# Fitting a minibinder to the β-sheet of a DUF6916 protein

An exposed β-sheet poses a mixed chemical problem: a binder has to cover greasy side chains while accommodating the charges and backbone groups around them. On this target, a DUF6916 family protein from Undibacterium, phenylalanines, a methionine and an isoleucine lay among acidic residues and an arginine.

Target sequence: MEFPQYDSFLQSLHSSFEVHSDIGITIDLVLRTVTASGNNSSDTSSQAHQSFSLIFEGNIEKQIPQGMHRFRHTQLGEFDLFIVPIGPERGSNQMRYEAIFN

Starting minibinder, 80 residues: LSEEFERLLESLDPEVAEKIRSTFEKAVEMVERGYSSEELREFAREFFDFVREHVSEEDYPYIARYFAAHLNSIIARASQ

Folding the sequences together gives this model.
């Protein structure tokens, strides 16, 4: 199984992911931010291991709980990803979810 | 593990801390050996249930966050 890399997520910024919950409901989450932490040197080698985080947004009326969920994306394929709801953005009907990679 | 996380674990009941540490290790073994998506989800759910039951509400979010990051990182690394 192939898991997307940091650069793959960057190239998919602002695109929609289908997220399948255990109860059979599919929701759409949009990747809003990809934030690198630690080393920001332009090390382009395949050996660079980058800590980063992702913020996804989805409709607040169709929330999913903290947990490991199956993601599907037209360019990135299918993968499992653990996300945590971090609260709605003030003044919007969007719930935000974070995924962290160390 | 990070120094900050290690200090958090040292503040807990030693048996609870050891369970948390061993679960982090088991996660690595599971990912390296191979797993199904269902197996992974059940593993994570069981751990979060354990932490929720044995760790204070103040400490729970930190432990949950470290474990979530650990899972994502080992899965990403294993599939390269």
């Amino acid at each position: 199984m192939e898991f997307p890399q940091y650069d793959s997520f960057l190239q998919s910024l602002h695109s929609s992911f289908e997220v399948h919950s255990d109860i059979g409901i599919t929701i759409d989450l949009v990747l809003r931010t990809v934030t690198a932490s630690g080393n920001n040197s332009s090390d382009t080698s395949s050996q660079a291991h980058q800590s980063f985080s992702l913020i996804f947004e989805g409709n607040i009326e169709k929330q999913i709980p903290q947990g490991m969920h199956r993601f599907r994306h037209t360019q990135l394929g299918e993968f499992d990803l653990f996300i945590v709801p971090i609260g709605p953005e003030r003044g919007s009907n969007q719930m935000r979810y974070e995924a962290i990679f160390n | 593990l990070s120094e900050e996380f290690e200090r958090l674990l040292e503040s807990l009941d030693p048996e609870v801390a050891e369970k948390i540490r061993s679960t982090f290790e088991k996660a690595v073994e599971m990912v390296e050996r191979g797993y199904s998506s269902e197996e992974l989800r059940e593993f994570a759910r069981e751990f979060f249930d354990f932490v929720r039951e044995h760790v204070s509400e103040e400490d729970y979010p930190y432990i949950a966050r470290y474990f979530a990051a650990h899972l994502n990182s080992i899965i990403a690394r294993a599939s390269q």

The binder faced the site with its third and fourth helices. Each candidate made one or more replacements in the running best and was compared with it. All structures and effects came from computed predictions, and none was measured.

## Candidate 1: S79N

S79, at the end of helix 4, lay against target E2 and F3 and hydrogen-bonded to the F3 backbone. When evaluated, S79N neither helped nor hurt predicted binding. Asparagine only grazed the target's N-terminus, suggesting that the serine's hydrogen bond was dispensable. The starting design stayed.

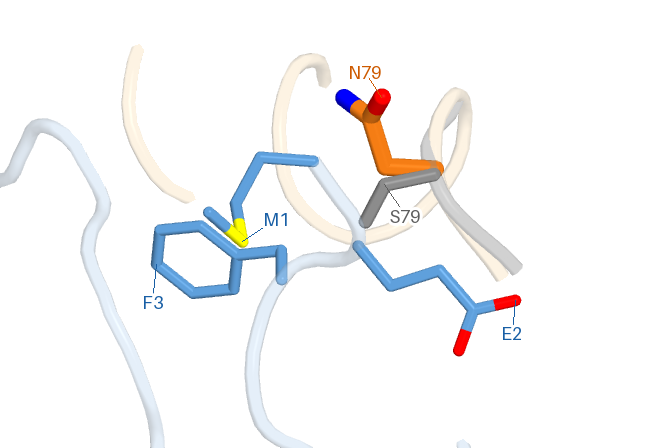
S79N beside target M1, E2 and F3, with the old side chain gray, the new one orange and target residues blue. In every panel, a dashed line is a polar contact in that particular model; the description keeps to bonds found in a majority of the models.

## Candidate 2: I75M

I75, in helix 4, rested on target F3. With I75M, predicted binding moved upward.

Methionine kept that contact and also reached target M68 and D80, while binder A76 gained a backbone hydrogen bond to target Q5. A longer, unbranched chain probably spanned this surface better than isoleucine could. This became the running best.

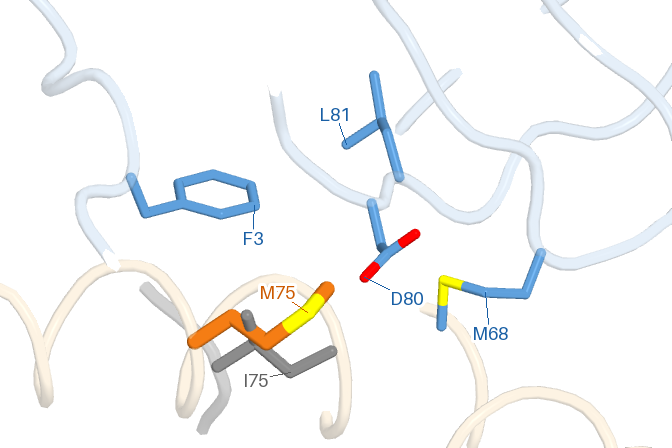
I75M with target F3, M68, D80 and L81.

## Candidate 3: A68I and M75N

In helix 4, A68 sat on target F82, and M75 spanned target F3, M68 and D80. Together, A68I and M75N sharply reduced predicted binding and were dropped.

Isoleucine added target V84, but asparagine retained only target F3. Lost hydrophobic coverage at 75 or crowding at 68 could have been responsible.

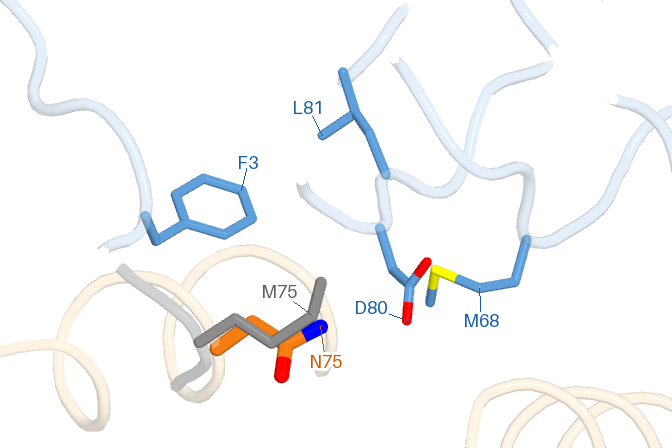
M75N with target F3, M68, D80 and L81.

## Candidate 4: S37D and A64Y

S37 in helix 3 hydrogen-bonded to target R70 and D80, while A64 in helix 4 brushed target Q66. On evaluation, S37D with A64Y badly hurt predicted binding, so neither was kept.

Tyrosine hydrogen-bonded to target Q66. Aspartate formed a salt bridge with target R70 but also approached the target's negative D80. Charge repulsion may have outweighed the new bonds, though the tyrosine's bulk was another suspect.

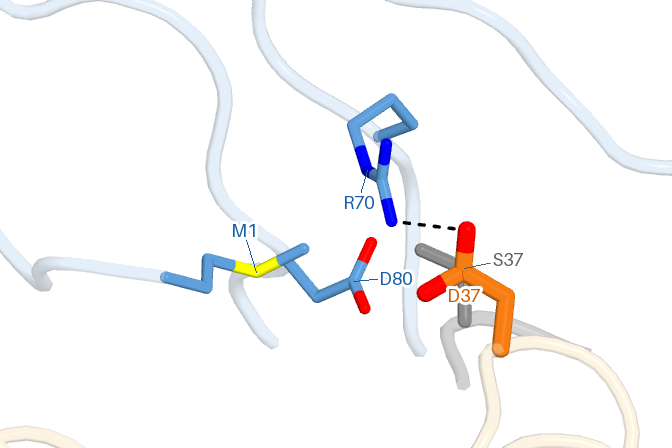
S37D with target M1, R70 and D80.

## Candidate 5: L12M and A68G

The binder's loop residue L12 had no lasting target contact, and A68 lay against target F82. For L12M with A68G, the direction of predicted binding was upward, giving a new running best.

M12 stayed off the interface, and glycine hardly met F82. Elsewhere, binder S37, L40 and R65 settled against target R70, D80 and V84 respectively, with R65 leaving target I100. Removing a methyl group may have let the helices reseat, although neither replacement was tested alone.

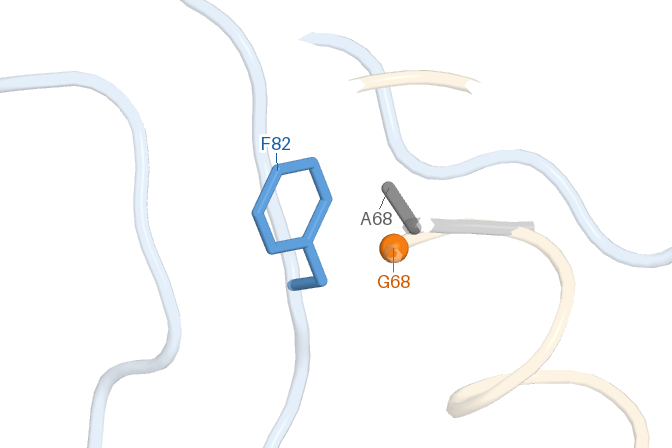
A68G with target F82.

## Candidate 6: A76M

A76, in helix 4, touched target F3 and F101 and made a backbone hydrogen bond to target Q5. In this binder, A76M did not appreciably alter predicted binding. Methionine added packing against target Q5 and F52, but the contacts did not explain why that brought no gain. Alanine stayed.

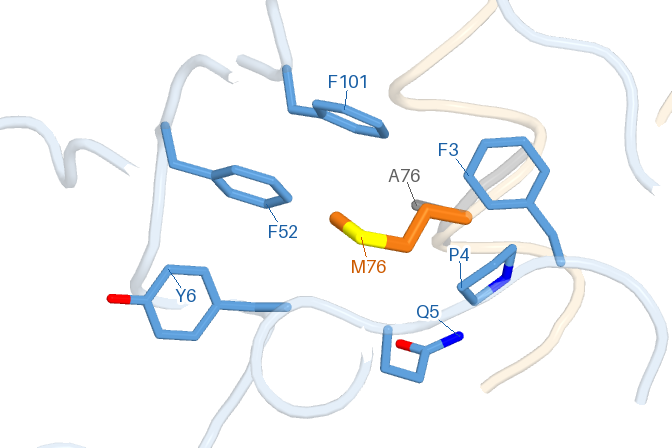
A76M with target F3, Q5, F52 and F101.

## Candidate 7: S37G

Binder S37 now leaned on target R70 and hydrogen-bonded to target D80. S37G proved neither helpful nor harmful to predicted binding and was set aside. Glycine gave up both interactions, so they probably mattered little, or were offset by a new hydrogen bond from binder Y60 to target Q66.

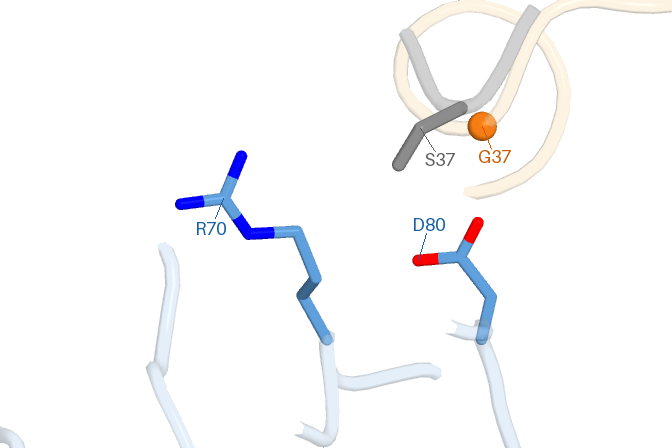
S37G with target R70 and D80.

## Candidate 8: Y35A

Y35, in a binder loop, covered target M1. With Y35A, predicted binding stayed about level. Alanine made no persistent target contact, suggesting that covering the tip of the target chain was worth little. The running best was unchanged.

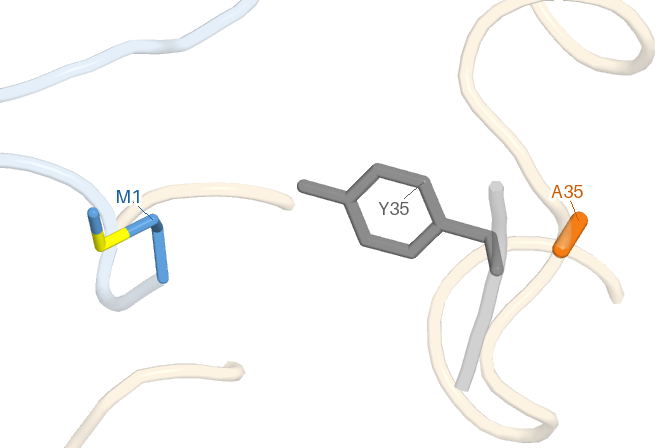
Y35A with target M1.

## Candidate 9: S11T

S11, in helix 1, sat away from the interface. S11T left predicted binding essentially unaltered and was not kept. Threonine did not engage the target either, the likely reason this conservative swap passed unnoticed.

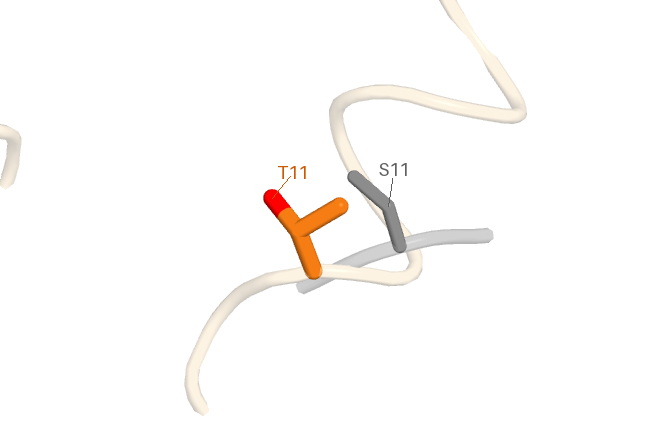
S11T, with no target residue near enough to draw.

## Candidate 10: Q80E

The binder's terminal Q80 hydrogen-bonded to target Q5. Evaluating Q80E showed neither help nor harm to predicted binding. Glutamate only skimmed target Q5 and H49, and the lost bond, at an exposed chain end, had probably contributed little. Glutamine remained.

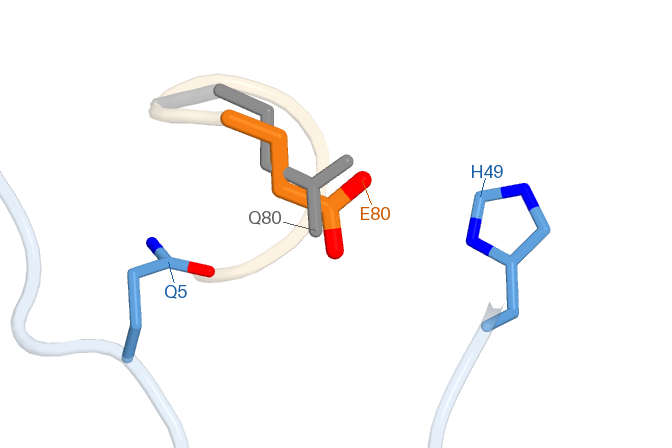
Q80E with target Q5 and H49.

## Candidate 11: G68L and S79K

Binder G68 scarcely reached target F82, while S79 touched target F3 and bonded to its backbone. G68L with S79K sent predicted binding steeply downward, and both were discarded.

Leucine pressed on target Q66 and F82, lysine lost hold of the target, and binder R41 lost its salt bridge to target D80. Since S79N had been tolerated, bulk at 68 seemed the likelier cause, though lysine's charge could also have mattered.

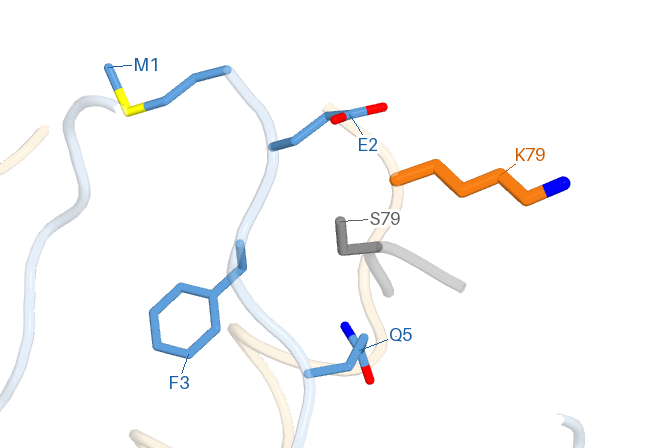
S79K with target M1, E2, F3 and Q5.

## Candidate 12: S73P

S73, within helix 4, hydrogen-bonded to the backbone of target N102. In this binder, S73P greatly reduced predicted binding and was rejected.

Proline touched target F101 and N102 without that bond, and binder L71 lost contact with target M68. Proline has neither a hydroxyl nor a backbone NH, so it probably both removed an anchor and distorted the helix.

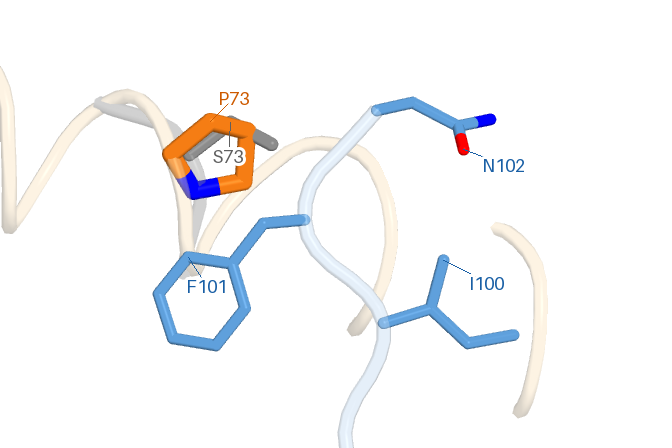
S73P with target I100, F101 and N102.

## Candidate 13: R45M, A69H and L71D

R45 in helix 3 grazed target D22, while A69 and L71 in helix 4 rested on target I100 and M68 respectively. Evaluated together, R45M, A69H and L71D neither helped nor hurt predicted binding, and none was retained.

Each new side chain kept its predecessor's partner. Aspartate against methionine would usually be unfavorable, and the contacts did not explain why it was tolerated.

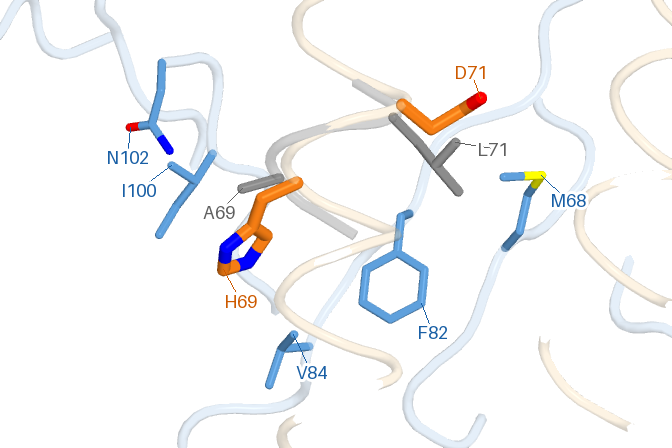
A69H and L71D with target M68, F82, V84, I100 and N102.

## Candidate 14: R45Y, F48L and R77K

In helix 3, R45 brushed target D22 and F48 met target F82. R77 in helix 4 lay against target H49. With R45Y, F48L and R77K, predicted binding showed no clear movement, so the running best stood.

Tyrosine settled on target D22 and G67, leucine still met target F82, and lysine only grazed target N102. An aromatic ring at 48 appeared unnecessary, although opposing effects could have cancelled.

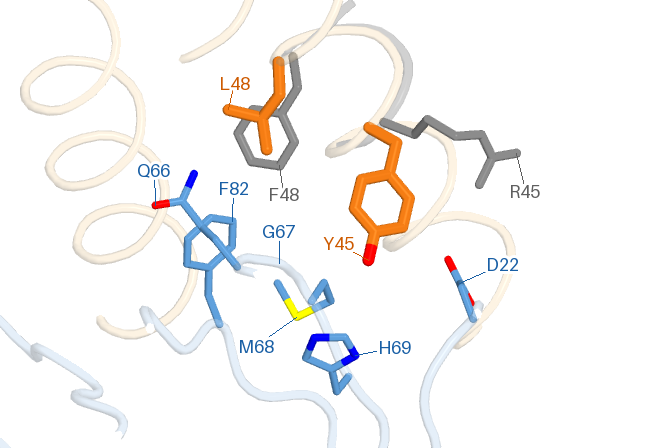
R45Y and F48L with target D22, G67 and F82.

## Candidate 15: F48L, A64V and A76M

Binder F48 contacted target F82, A64 skimmed target Q66 and F82, and A76 touched target F3, Q5 and F101. Together, F48L, A64V and A76M boosted predicted binding, and this became the running best.

Leucine held on to F82, valine packed against Q66 and F82, and methionine extended to target F52. Binder F67 also joined F82, and binder Y60 hydrogen-bonded to Q66. A76M alone and F48L in other company had changed little, so valine's snugger fit was a plausible contributor, but the gain may have needed the combination.

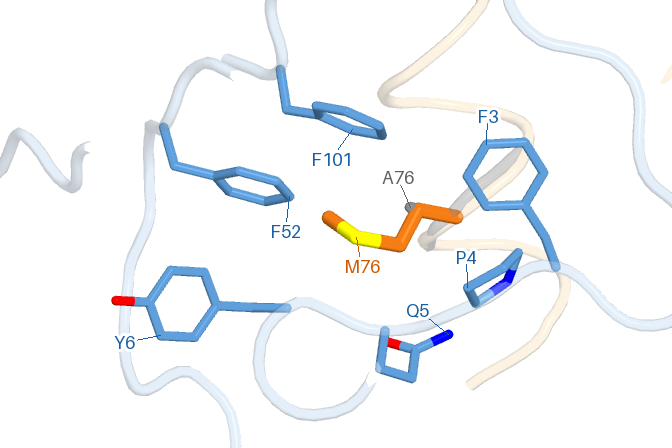
A76M with target F3, Q5, F52 and F101.

## Candidate 16: M76L

Binder M76 lay among target F3, Q5, F52 and F101, with a backbone hydrogen bond to Q5. When evaluated, M76L neither improved nor impaired predicted binding. Leucine lost the bond but kept those neighbors and added target Q50, apparently filling the space about as well. Methionine stayed.

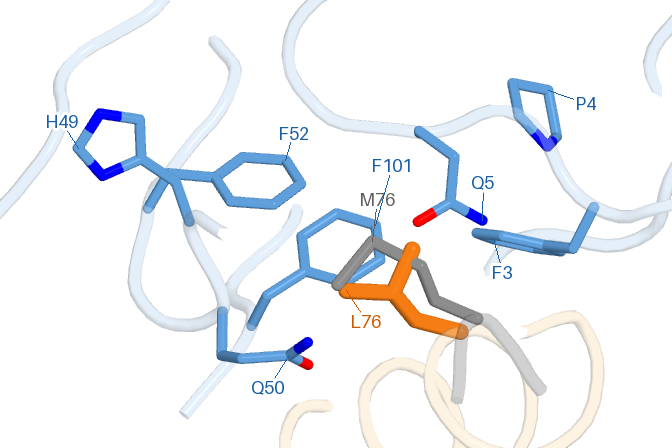
M76L with target F3, Q5, Q50, F52 and F101.

## What this target wants from a binder

The overall best was candidate 15, carrying L12M, F48L, A64V, A68G, I75M and M76 in place of the original alanine. It was predicted to bind far better than the start, with a confidently modelled interface.

Final sequence: LSEEFERLLESMDPEVAEKIRSTFEKAVEMVERGYSSEELREFAREFLDFVREHVSEEDYPYIVRYFGAHLNSIMMRASQ

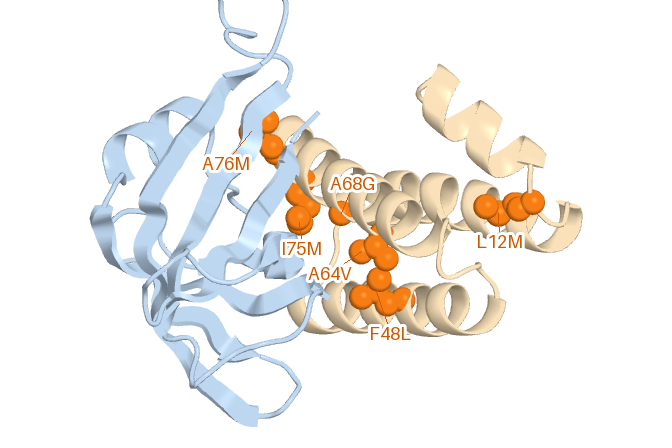
The final complex, with the target pale blue, the binder pale orange and side chains that differ from the start as orange spheres.

The predictions favored hydrophobic coverage of two patches. Around target F82, that meant binder L48, V64 and F67, with very little bulk at 68. Around target F3, it meant a long, flexible methionine at 75 that also reached target M68. Position 76 accepted alanine, methionine or leucine.

Polar contacts framed this core. Binder N72 bonded to the backbone of target F82 and I100, and binder S73 to that of target N102. Binder R41 paired with target D22 and D80, and binder R65 with target E98. N72, R41 and R65 were never varied, so their importance was inferred only from structure. Binder positions 35, 79 and 80 could each shed contacts at little predicted cost.

The predictions argued most directly against proline at 73. They also disfavored designs with a large side chain at 68, a short polar one at 75, lysine at 79, or an acid at 37 together with tyrosine at 64, though each of those warnings came from paired replacements.